Reading one nanobody's changes against a PH domain-containing protein

The target is a PH domain-containing protein from Gordonia.

Target sequence: MGNYSDLDRQEWIRGLSVHLADRADDAPWMTAVRIGDQSVTYGDLVDSLHGYRRVVDSHYMSVESAITAAVLHNIPSLAEMSPRDLARSMQEIVQWLGRDLGPIRSTLRSVV

Starting nanobody, the first working design: EVQLVESGGGLVQAGGSLRLSCVASGIISESNQLAWYRQPPGNERDWVATISRYNTNYADSVKGRFTVSRDNAKNTLYLQMNSLEPEDTATYYCWDNLRQIWGQGTLVTVSS

Co-folded model of the target and the binder:
């Protein structure tokens, strides 16, 4: 039995990018991510995402990679982590950012 | 071509204060992120502080002692440094993320 498909993940990530844009429109000063005493707001996160728009549109970069880059850009101390710790932190951050979207369709697999 | 020029460095006794300035030859209000880095003698360049449109972040080593600010009308980024310690001795550089450029640096020496 496999995990969720690449299409399911792509749909969830696209929903996340729309969600972040909506948050940035509504309350750009609100904190999106906090790591210790460092943080990034929705407004600043989405500003950074706009900087990757051309690369994402031309398919040189995925939306998820752009979100990851935008977070690193705004919380530079994350780049001081080991590669293993950084990868784990980024997975947690992406899940945190999308916490209101519900799980990627893996909930169906877990229930069944 | 836009250039960044730091100033305000010098010799100061431990416990003292300095204010660094970084003057851009172009308009910095377009930059979503400006930052200060420092390079202690014989060491790598370390991140110090970032100012974005909605937030600021500080390295743990300077939090509570340093304050980053910007004056968009003067195209100037500032770093107010208080309670200086000998470990703050470094060449300080400003960074403009939009333009991906560094300043030339200004030397700060903190004597005990």
């Amino acid at each position: 039995m496999g995990n969720y498909s690449d299409l399911d993940r792509q749909e969830w990530i696209r929903g996340l990018s729309v969600h972040l844009a909506d948050r940035a429109d509504d309350a750009p000063w609100m904190t999106a991510v906090r790591i210790g005493d460092q943080s990034v707001t929705y407004g600043d996160l989405v500003d950074s995402l706009h900087g990757y728009r051309r690369v994402v549109d031309s398919h040189y970069m995925s939306v998820e990679s752009a979100i990851t880059a935008a977070v690193l850009h705004n919380i530079p101390s994350l780049a001081e982590m080991s590669p293993r710790d950084l990868a784990r932190s980024m997975q947690e951050i992406v899940q945190w950012l999308g916490r209101d979207l519900g799980p990627i369709r893996s909930t169906l697999r877990s229930v069944v | 071509e836009v250039q960044l020029v730091e100033s305000g460095g010098g010799l100061v006794q431990a416990g003292g204060s300095l204010r660094l300035s970084c003057v851009a030859s172009g308009i910095i209000s377009e930059s979503n992120q400006l930052a200060w880095y420092r390079q202690p003698p014989g060491n790598e360049r370390d991140w110090v502080a970032t100012i974005s449109r909605y937030n600021t972040n500080y390295a743990d080593s300077v939090k509570g002692r340093f304050t980053v600010s910007r004056d968009n009308a003067k195209n100037t980024l500032y770093l107010q440094m208080n309670s200086l310690e000998p470990e703050d001795t470094a060449t300080y550089y400003c960074w403009d993320n939009l333009r991906q450029i560094w300043g030339q640096g200004t030397l700060v020496t903190v004597s005990s």

Binding has not been measured here; the structures and the effects described are all computed by a prediction model.

Q: Two replacements are made together, Q33W + N55R. Residues are numbered along each chain as shown. The binder's Gln33, in CDR1, hydrogen-bonds to the target's His73 and Asn74 and rests against His73. The binder's Asn55, in CDR2, hydrogen-bonds through its side chain to target Ser39 and through its backbone to target Asp44. What happens when a large aromatic and a long, charged side chain take their places?

A: The mutant is predicted to be strongly deleterious, and the working design is unchanged. The model does not settle on a placement for either new residue, so there are no new contacts to read. Both side chains are bulkier than the ones they replace, which may be the trouble, but the pair cannot be split to say which matters more.

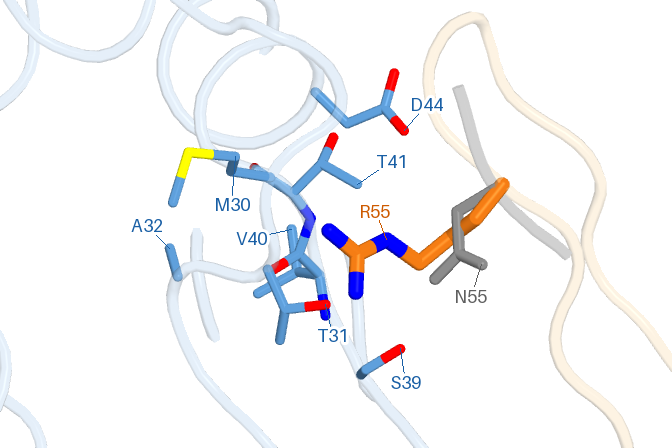
Close-up of N55R laid onto the earlier design's pose, with the old side chain in gray, the new one in orange and target residues, including Ser39, Thr41 and Asp44, in blue. Throughout, dashed lines are the polar contacts of just the one model drawn; the text counts only contacts that most of the models share.

Q: The next mutant is R53K. Arg53, in the binder's CDR2, makes a backbone hydrogen bond to target Asp44, while its side chain forms a salt bridge with target Asp47. Lysine is also positively charged. Is it an equal substitute?

A: No: the replacement is expected to hurt, and the working design keeps Arg53. Lys53 retains the backbone hydrogen bond to Asp44, but the salt bridge with Asp47 is absent from the model. Losing that charge pairing is the likely reason, and it suggests that a positive charge alone is not enough here.

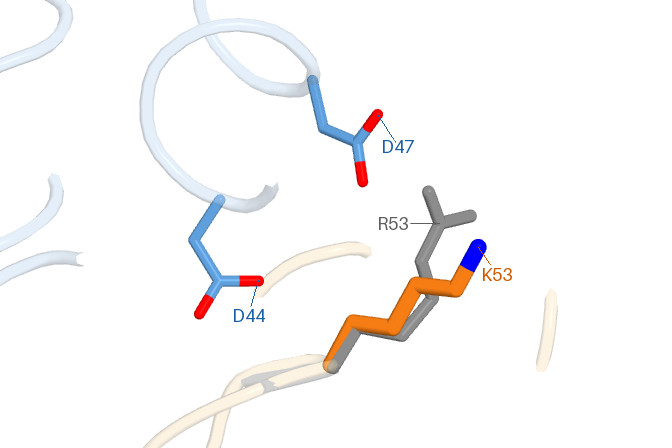
Close-up of R53K with target residues Asp44 and Asp47.

Q: Now consider L98F, in the binder's CDR3. Leu98 has no steady contact with the target. Does exchanging one hydrophobic side chain for a larger, aromatic one change anything?

A: This mutant is predicted to be beneficial, so Phe98 is carried forward into the working design. Yet Phe98 has no steady target contact in this model either, and the contacts do not explain the gain.

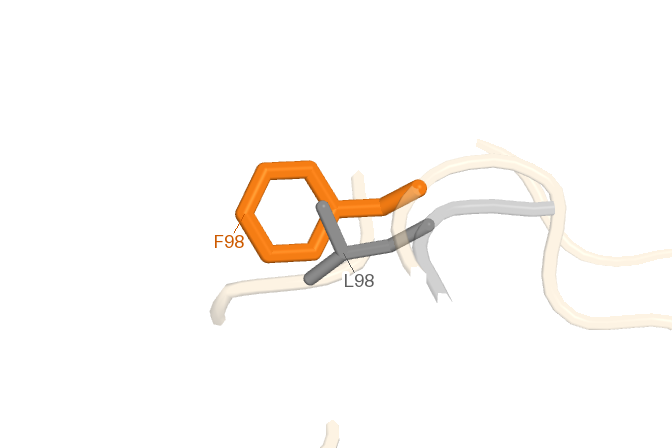
Close-up of L98F, with no target residue close enough to be drawn.

Q: With Phe98 in place, R53K is made again. Arg53 still has its backbone hydrogen bond to target Asp44 and its salt bridge with target Asp47. Does the new background alter the effect of lysine?

A: The prediction is strongly deleterious, and Arg53 stays. Lys53 again keeps the backbone bond and lacks the salt bridge. Binder residues Ser52 and Asn97 gain hydrogen bonds to target Asp44 and His73, while Asn55 loses its backbone bond to Asp44. The gains evidently do not make up for the changes, of which the missing charge pairing is the most likely culprit.

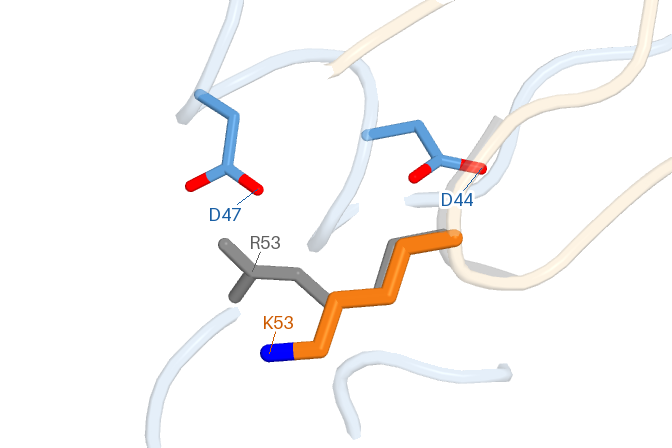
Close-up of R53K in the Phe98 background, with target residues Asp44 and Asp47.

Q: What if the same lysine comes with a second replacement, as R53K + N97A? Arg53 makes the contacts just described. Asn97, in the binder's CDR3, only grazes target His73.

A: Together they are expected to hurt badly, so neither is kept. Ala97 does rest against His73, and Ser52 gains a hydrogen bond to target Asp44, but Lys53 is once more without the salt bridge to Asp47. Since R53K alone is also strongly deleterious, the missing salt bridge remains a plausible cause, and the alanine does not rescue it.

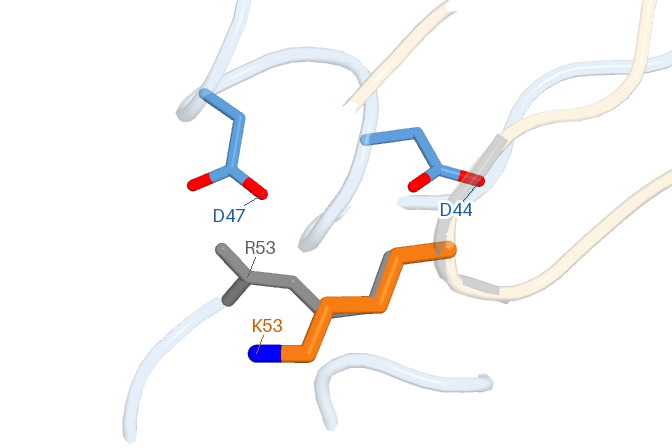
Close-up of R53K from the paired mutant, with target residues Asp44 and Asp47.

Q: Take N97A by itself. Asn97 has only a marginal contact with target His73, and alanine is smaller and nonpolar. What does the change do on its own?

A: It is predicted to be deleterious, and Asn97 stays in the working design. The contacts point the other way: Ala97 sits against His73, Gln33 gains a hydrogen bond to His73, and Ser52 gains one to target Asp44. Nothing in this list accounts for the loss.

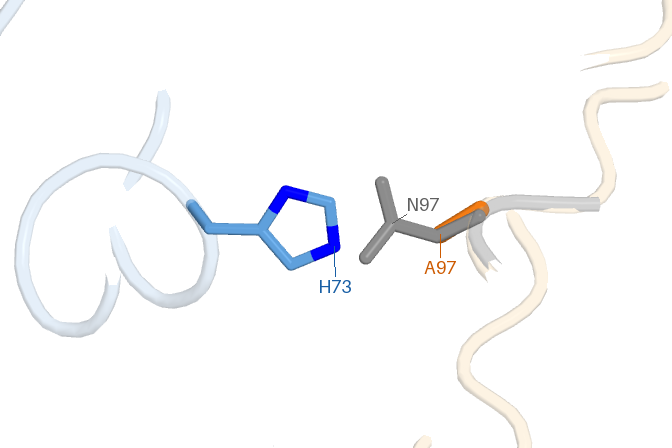
Close-up of N97A with target residue His73.

Q: Y58R changes a CDR2 residue of the binder that makes only slight contact with target Gln38. Does a long, positively charged side chain find something better to do there?

A: The effect is predicted to be neutral, and the working design keeps Tyr58. Arg58 has the same slight contact with Gln38, though Ser52 gains a hydrogen bond to target Asp44. A side chain that does little at the interface both before and after would be expected to matter little.

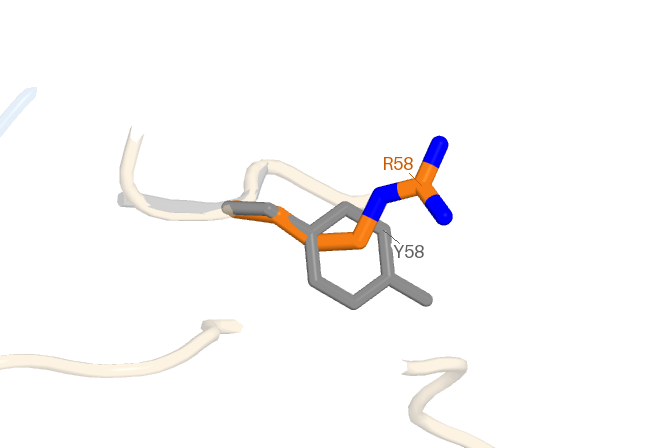
Close-up of Y58R, with no target residue close enough to be drawn.

Q: Y54R replaces another CDR2 tyrosine. Tyr54 lies against the target's Pro28, Trp29, Thr41, Gly43 and Asp44, and its backbone hydrogen-bonds to Asp44. Can arginine take over this place?

A: It is expected to hurt a great deal, and Tyr54 remains. The model finds no reliable placement for Arg54 of the binder. A likely reason is that the aromatic ring suits a surface containing proline and tryptophan, and a charged, flexible chain does not replace it.

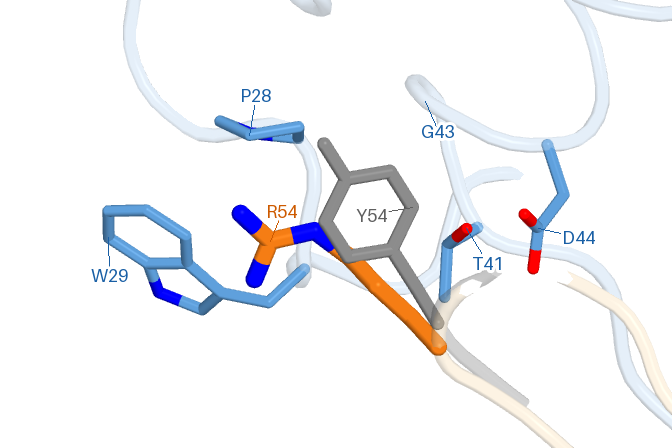
Close-up of Y54R laid onto the earlier design's pose, with target residues Pro28, Trp29, Thr41, Gly43 and Asp44.

Q: In Q100G, a CDR3 glutamine of the binder with no steady target contact loses its whole side chain. Is anything lost with it?

A: Apparently not: the mutant is predicted to be neutral, and Gln100 is retained. Gly100 also lacks a steady contact, while Ser52 gains a hydrogen bond to target Asp44. The simplest reading is that this side chain is not part of the working interface.

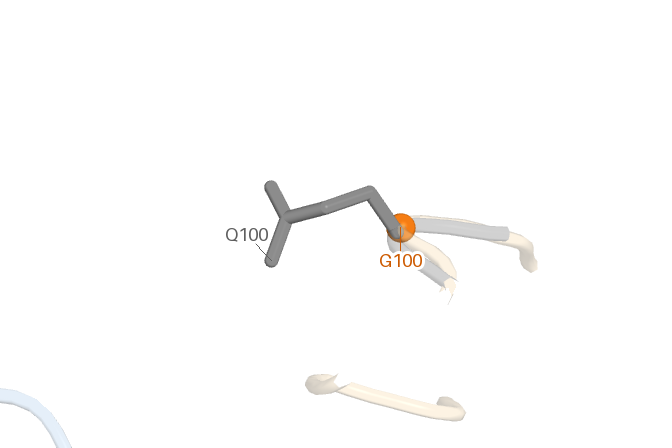
Close-up of Q100G, with no target residue close enough to be drawn.

Q: S52K puts a long, charged side chain in CDR2 where the binder's small Ser52 rests against target Asp44. Lysine could reach further and carries a charge opposite to aspartate's. Does that help?

A: It is predicted to be strongly deleterious, so Ser52 stays. Lys52 still touches Asp44 and gains hydrogen bonds to target Ser39 and Asn74. Meanwhile, Asn57 loses its hydrogen bond to the Asn74 backbone, and Lys63 loses its contact with target Asp37. The larger side chain may gain its bonds by disturbing neighbors that already fit.

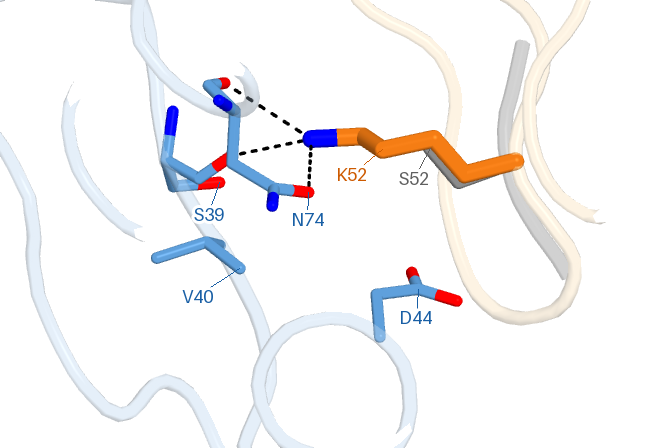
Close-up of S52K with target residues Ser39, Val40, Asp44 and Asn74.

Q: Q33L + N97A changes two binder residues near target His73. Gln33 hydrogen-bonds to the His73 backbone and to Asn74, while Asn97 only grazes His73. What follows when both become nonpolar?

A: The pair is predicted to be beneficial, and both Leu33 and Ala97 join the working design. Leu33 lies against His73 and Asn74, and Ala97 against His73. Elsewhere, Ser31 and Trp95 gain contacts with target Asp47 and His73, Ser52 gains a hydrogen bond to Asp44, and Lys63 loses its contact with Asp37. Nonpolar contact around His73 may outweigh the lost hydrogen bonds. N97A alone is deleterious, so the gain depends on its partner, but Q33L alone is untested.

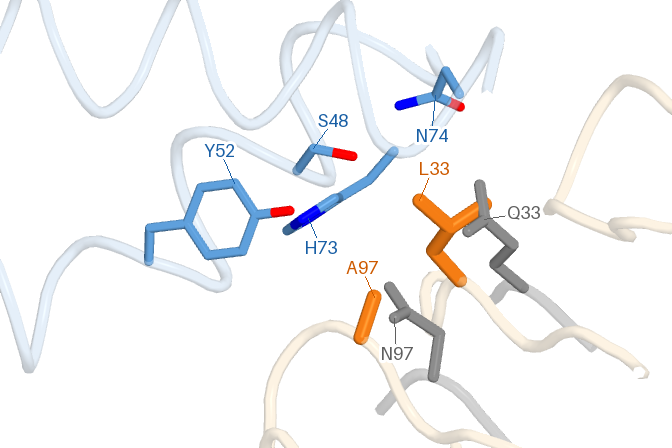
Close-up of Q33L + N97A with target residues Ser48, Tyr52, His73 and Asn74.

Q: S52P + N55K alters two CDR2 positions of the binder. Ser52 now hydrogen-bonds to target Asp44 as well as touching it. Asn55 bonds through its side chain to target Ser39 and through its backbone to Asp44. How does the pair fare?

A: Badly: it is predicted to be strongly deleterious, and both original residues stay. Neither new side chain has a reliable placement. Proline cannot supply serine's side-chain hydrogen bond, which may contribute, but the two effects cannot be separated.

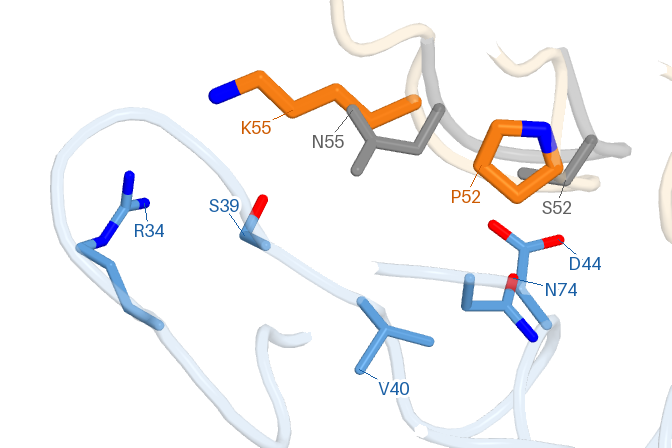
Close-up of S52P + N55K laid onto the earlier design's pose, with target residues including Ser39, Asp44 and Asn74.

Q: R53H returns to the binder residue whose backbone bonds to target Asp44 and whose side chain forms a salt bridge with target Asp47. Can histidine, which is smaller and often uncharged, do the same work?

A: This replacement is expected to hurt strongly, and Arg53 is kept. His53 holds the backbone bond and makes a hydrogen bond to Asp47 instead of a salt bridge. Asn32 gains contacts with target Asp47 and Ser48, but Ser31 loses Asp47, and Phe98 loses Ser48 and Gly51. The weaker charge pairing is a likely part of the cause.

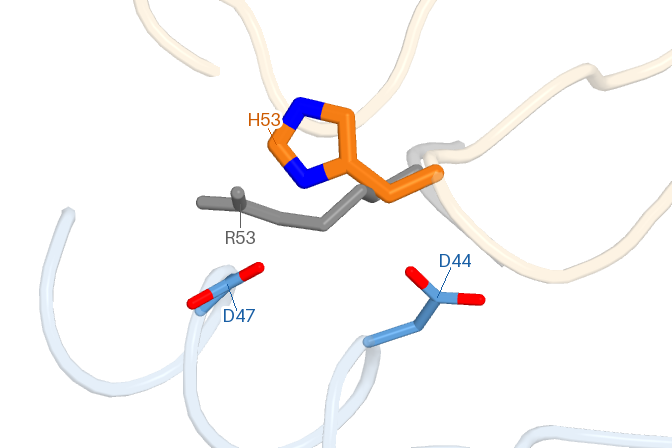
Close-up of R53H with target residues Asp44 and Asp47.

Q: T50L changes a CDR2 threonine of the binder that makes only slight contact with target His73 and Pro76. Does a larger, fully nonpolar side chain improve on it?

A: The mutant is predicted to be strongly deleterious, and Thr50 stays. Leu50 has no dependable placement. Its greater size could be a problem, but the slight contacts of Thr50 do not explain so large an effect.

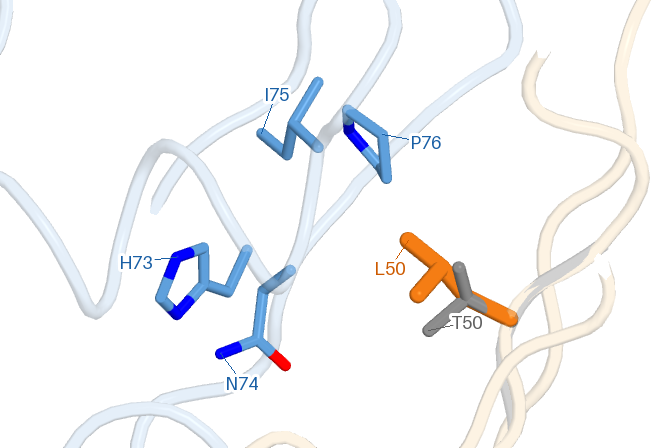
Close-up of T50L laid onto the earlier design's pose, with target residues His73, Asn74, Ile75 and Pro76.

Q: L33Y + R53Q combines a CDR1 and a CDR2 replacement. In the working design, Leu33 rests against target His73 and Asn74, and Arg53 bonds to target Asp44 and Asp47. Does the binder keep its place?

A: It does not, and the mutant is predicted to be strongly deleterious, so neither change is kept. The binder is modelled on a different part of the target, with Tyr33 against Glu92, Gln95 and Trp96, and Gln53 hydrogen-bonded to Glu92. Neutral glutamine cannot form the salt bridge with Asp47, which may weaken the hold on the original site, though tyrosine's share is unknown.

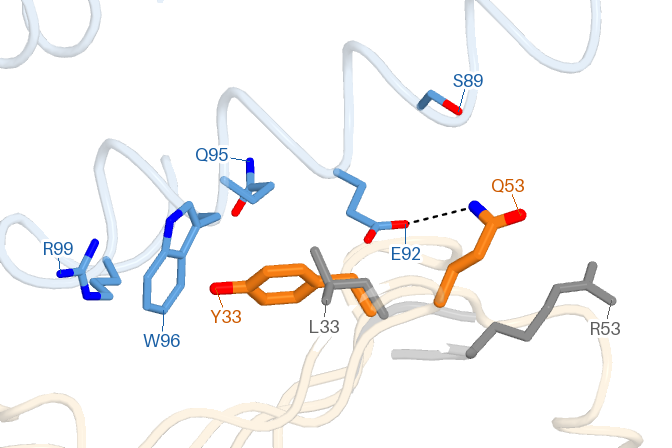
Close-up of L33Y + R53Q, with the old binder laid onto the new pose and target residues Ser89, Glu92, Gln95, Trp96 and Arg99.

Q: N32D gives a negative charge to a CDR1 residue of the binder that has no steady target contact. What might that charge do?

A: It is predicted to be beneficial, and Asp32 enters the working design. The new side chain forms a salt bridge with target Arg54. Pairing opposite charges, where asparagine had no steady contact, is the likely reason.

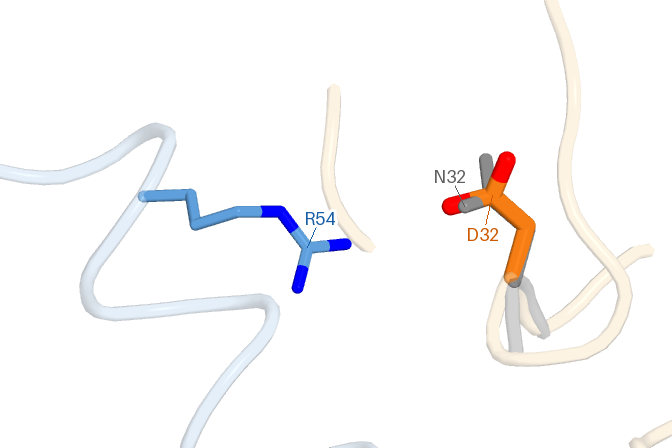
Close-up of N32D with target residue Arg54.

The last working design is also the best overall. It carries N32D, Q33L, N97A and L98F, and is predicted to be far better than the starting nanobody.

Final design: EVQLVESGGGLVQAGGSLRLSCVASGIISESDLLAWYRQPPGNERDWVATISRYNTNYADSVKGRFTVSRDNAKNTLYLQMNSLEPEDTATYYCWDAFRQIWGQGTLVTVSS

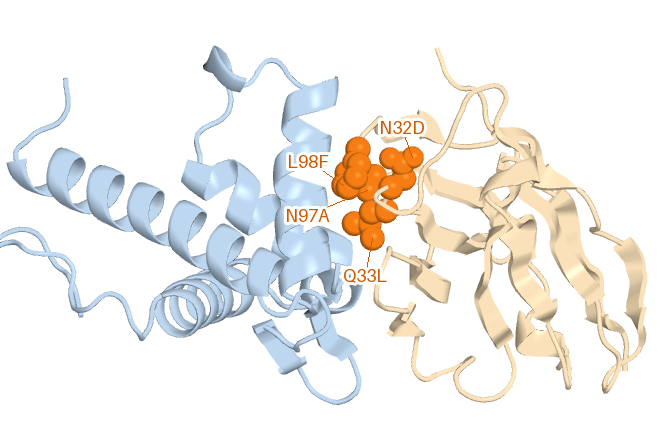
The whole final complex, with the target in pale blue, the binder in pale orange and the side chains that differ from the start shown as orange spheres.

What does this target want from a binder? The predictions favor arginine at position 53, beside target Asp47: lysine and histidine are both worse there, and glutamine fails in a pair. They favor tyrosine at 54, where an aromatic side chain meets Pro28 and Trp29, and arginine does poorly. At 52, small, polar serine suits Asp44, and lysine is a poor exchange; proline was tried only in a failed pair. Asparagine at 55, bonded to Ser39, looks worth keeping, though arginine and lysine there were tested only alongside other changes.

Around target His73, the predictions favor leucine at 33 together with alanine at 97, not alanine alone. Tryptophan and tyrosine at 33 appear only in failed pairs, so their own effects remain open. Aspartate at 32 suits target Arg54. Phenylalanine at 98 is favored too; it touches Ser48, Gly51 and Tyr52 in the final model, although its first gain came without a visible contact.

Threonine at 50 is best not exchanged for leucine, while positions 58 and 100 tolerate the changes tried but offer no gain. Trp47, Asn57, Lys63 and Trp95 also make contacts in the final model, but they were never varied, so their importance is untested. Overall, the predictions favor matching the target's charges and keeping side chains that already fit, and they warn against adding bulk or charge simply to reach more of the surface.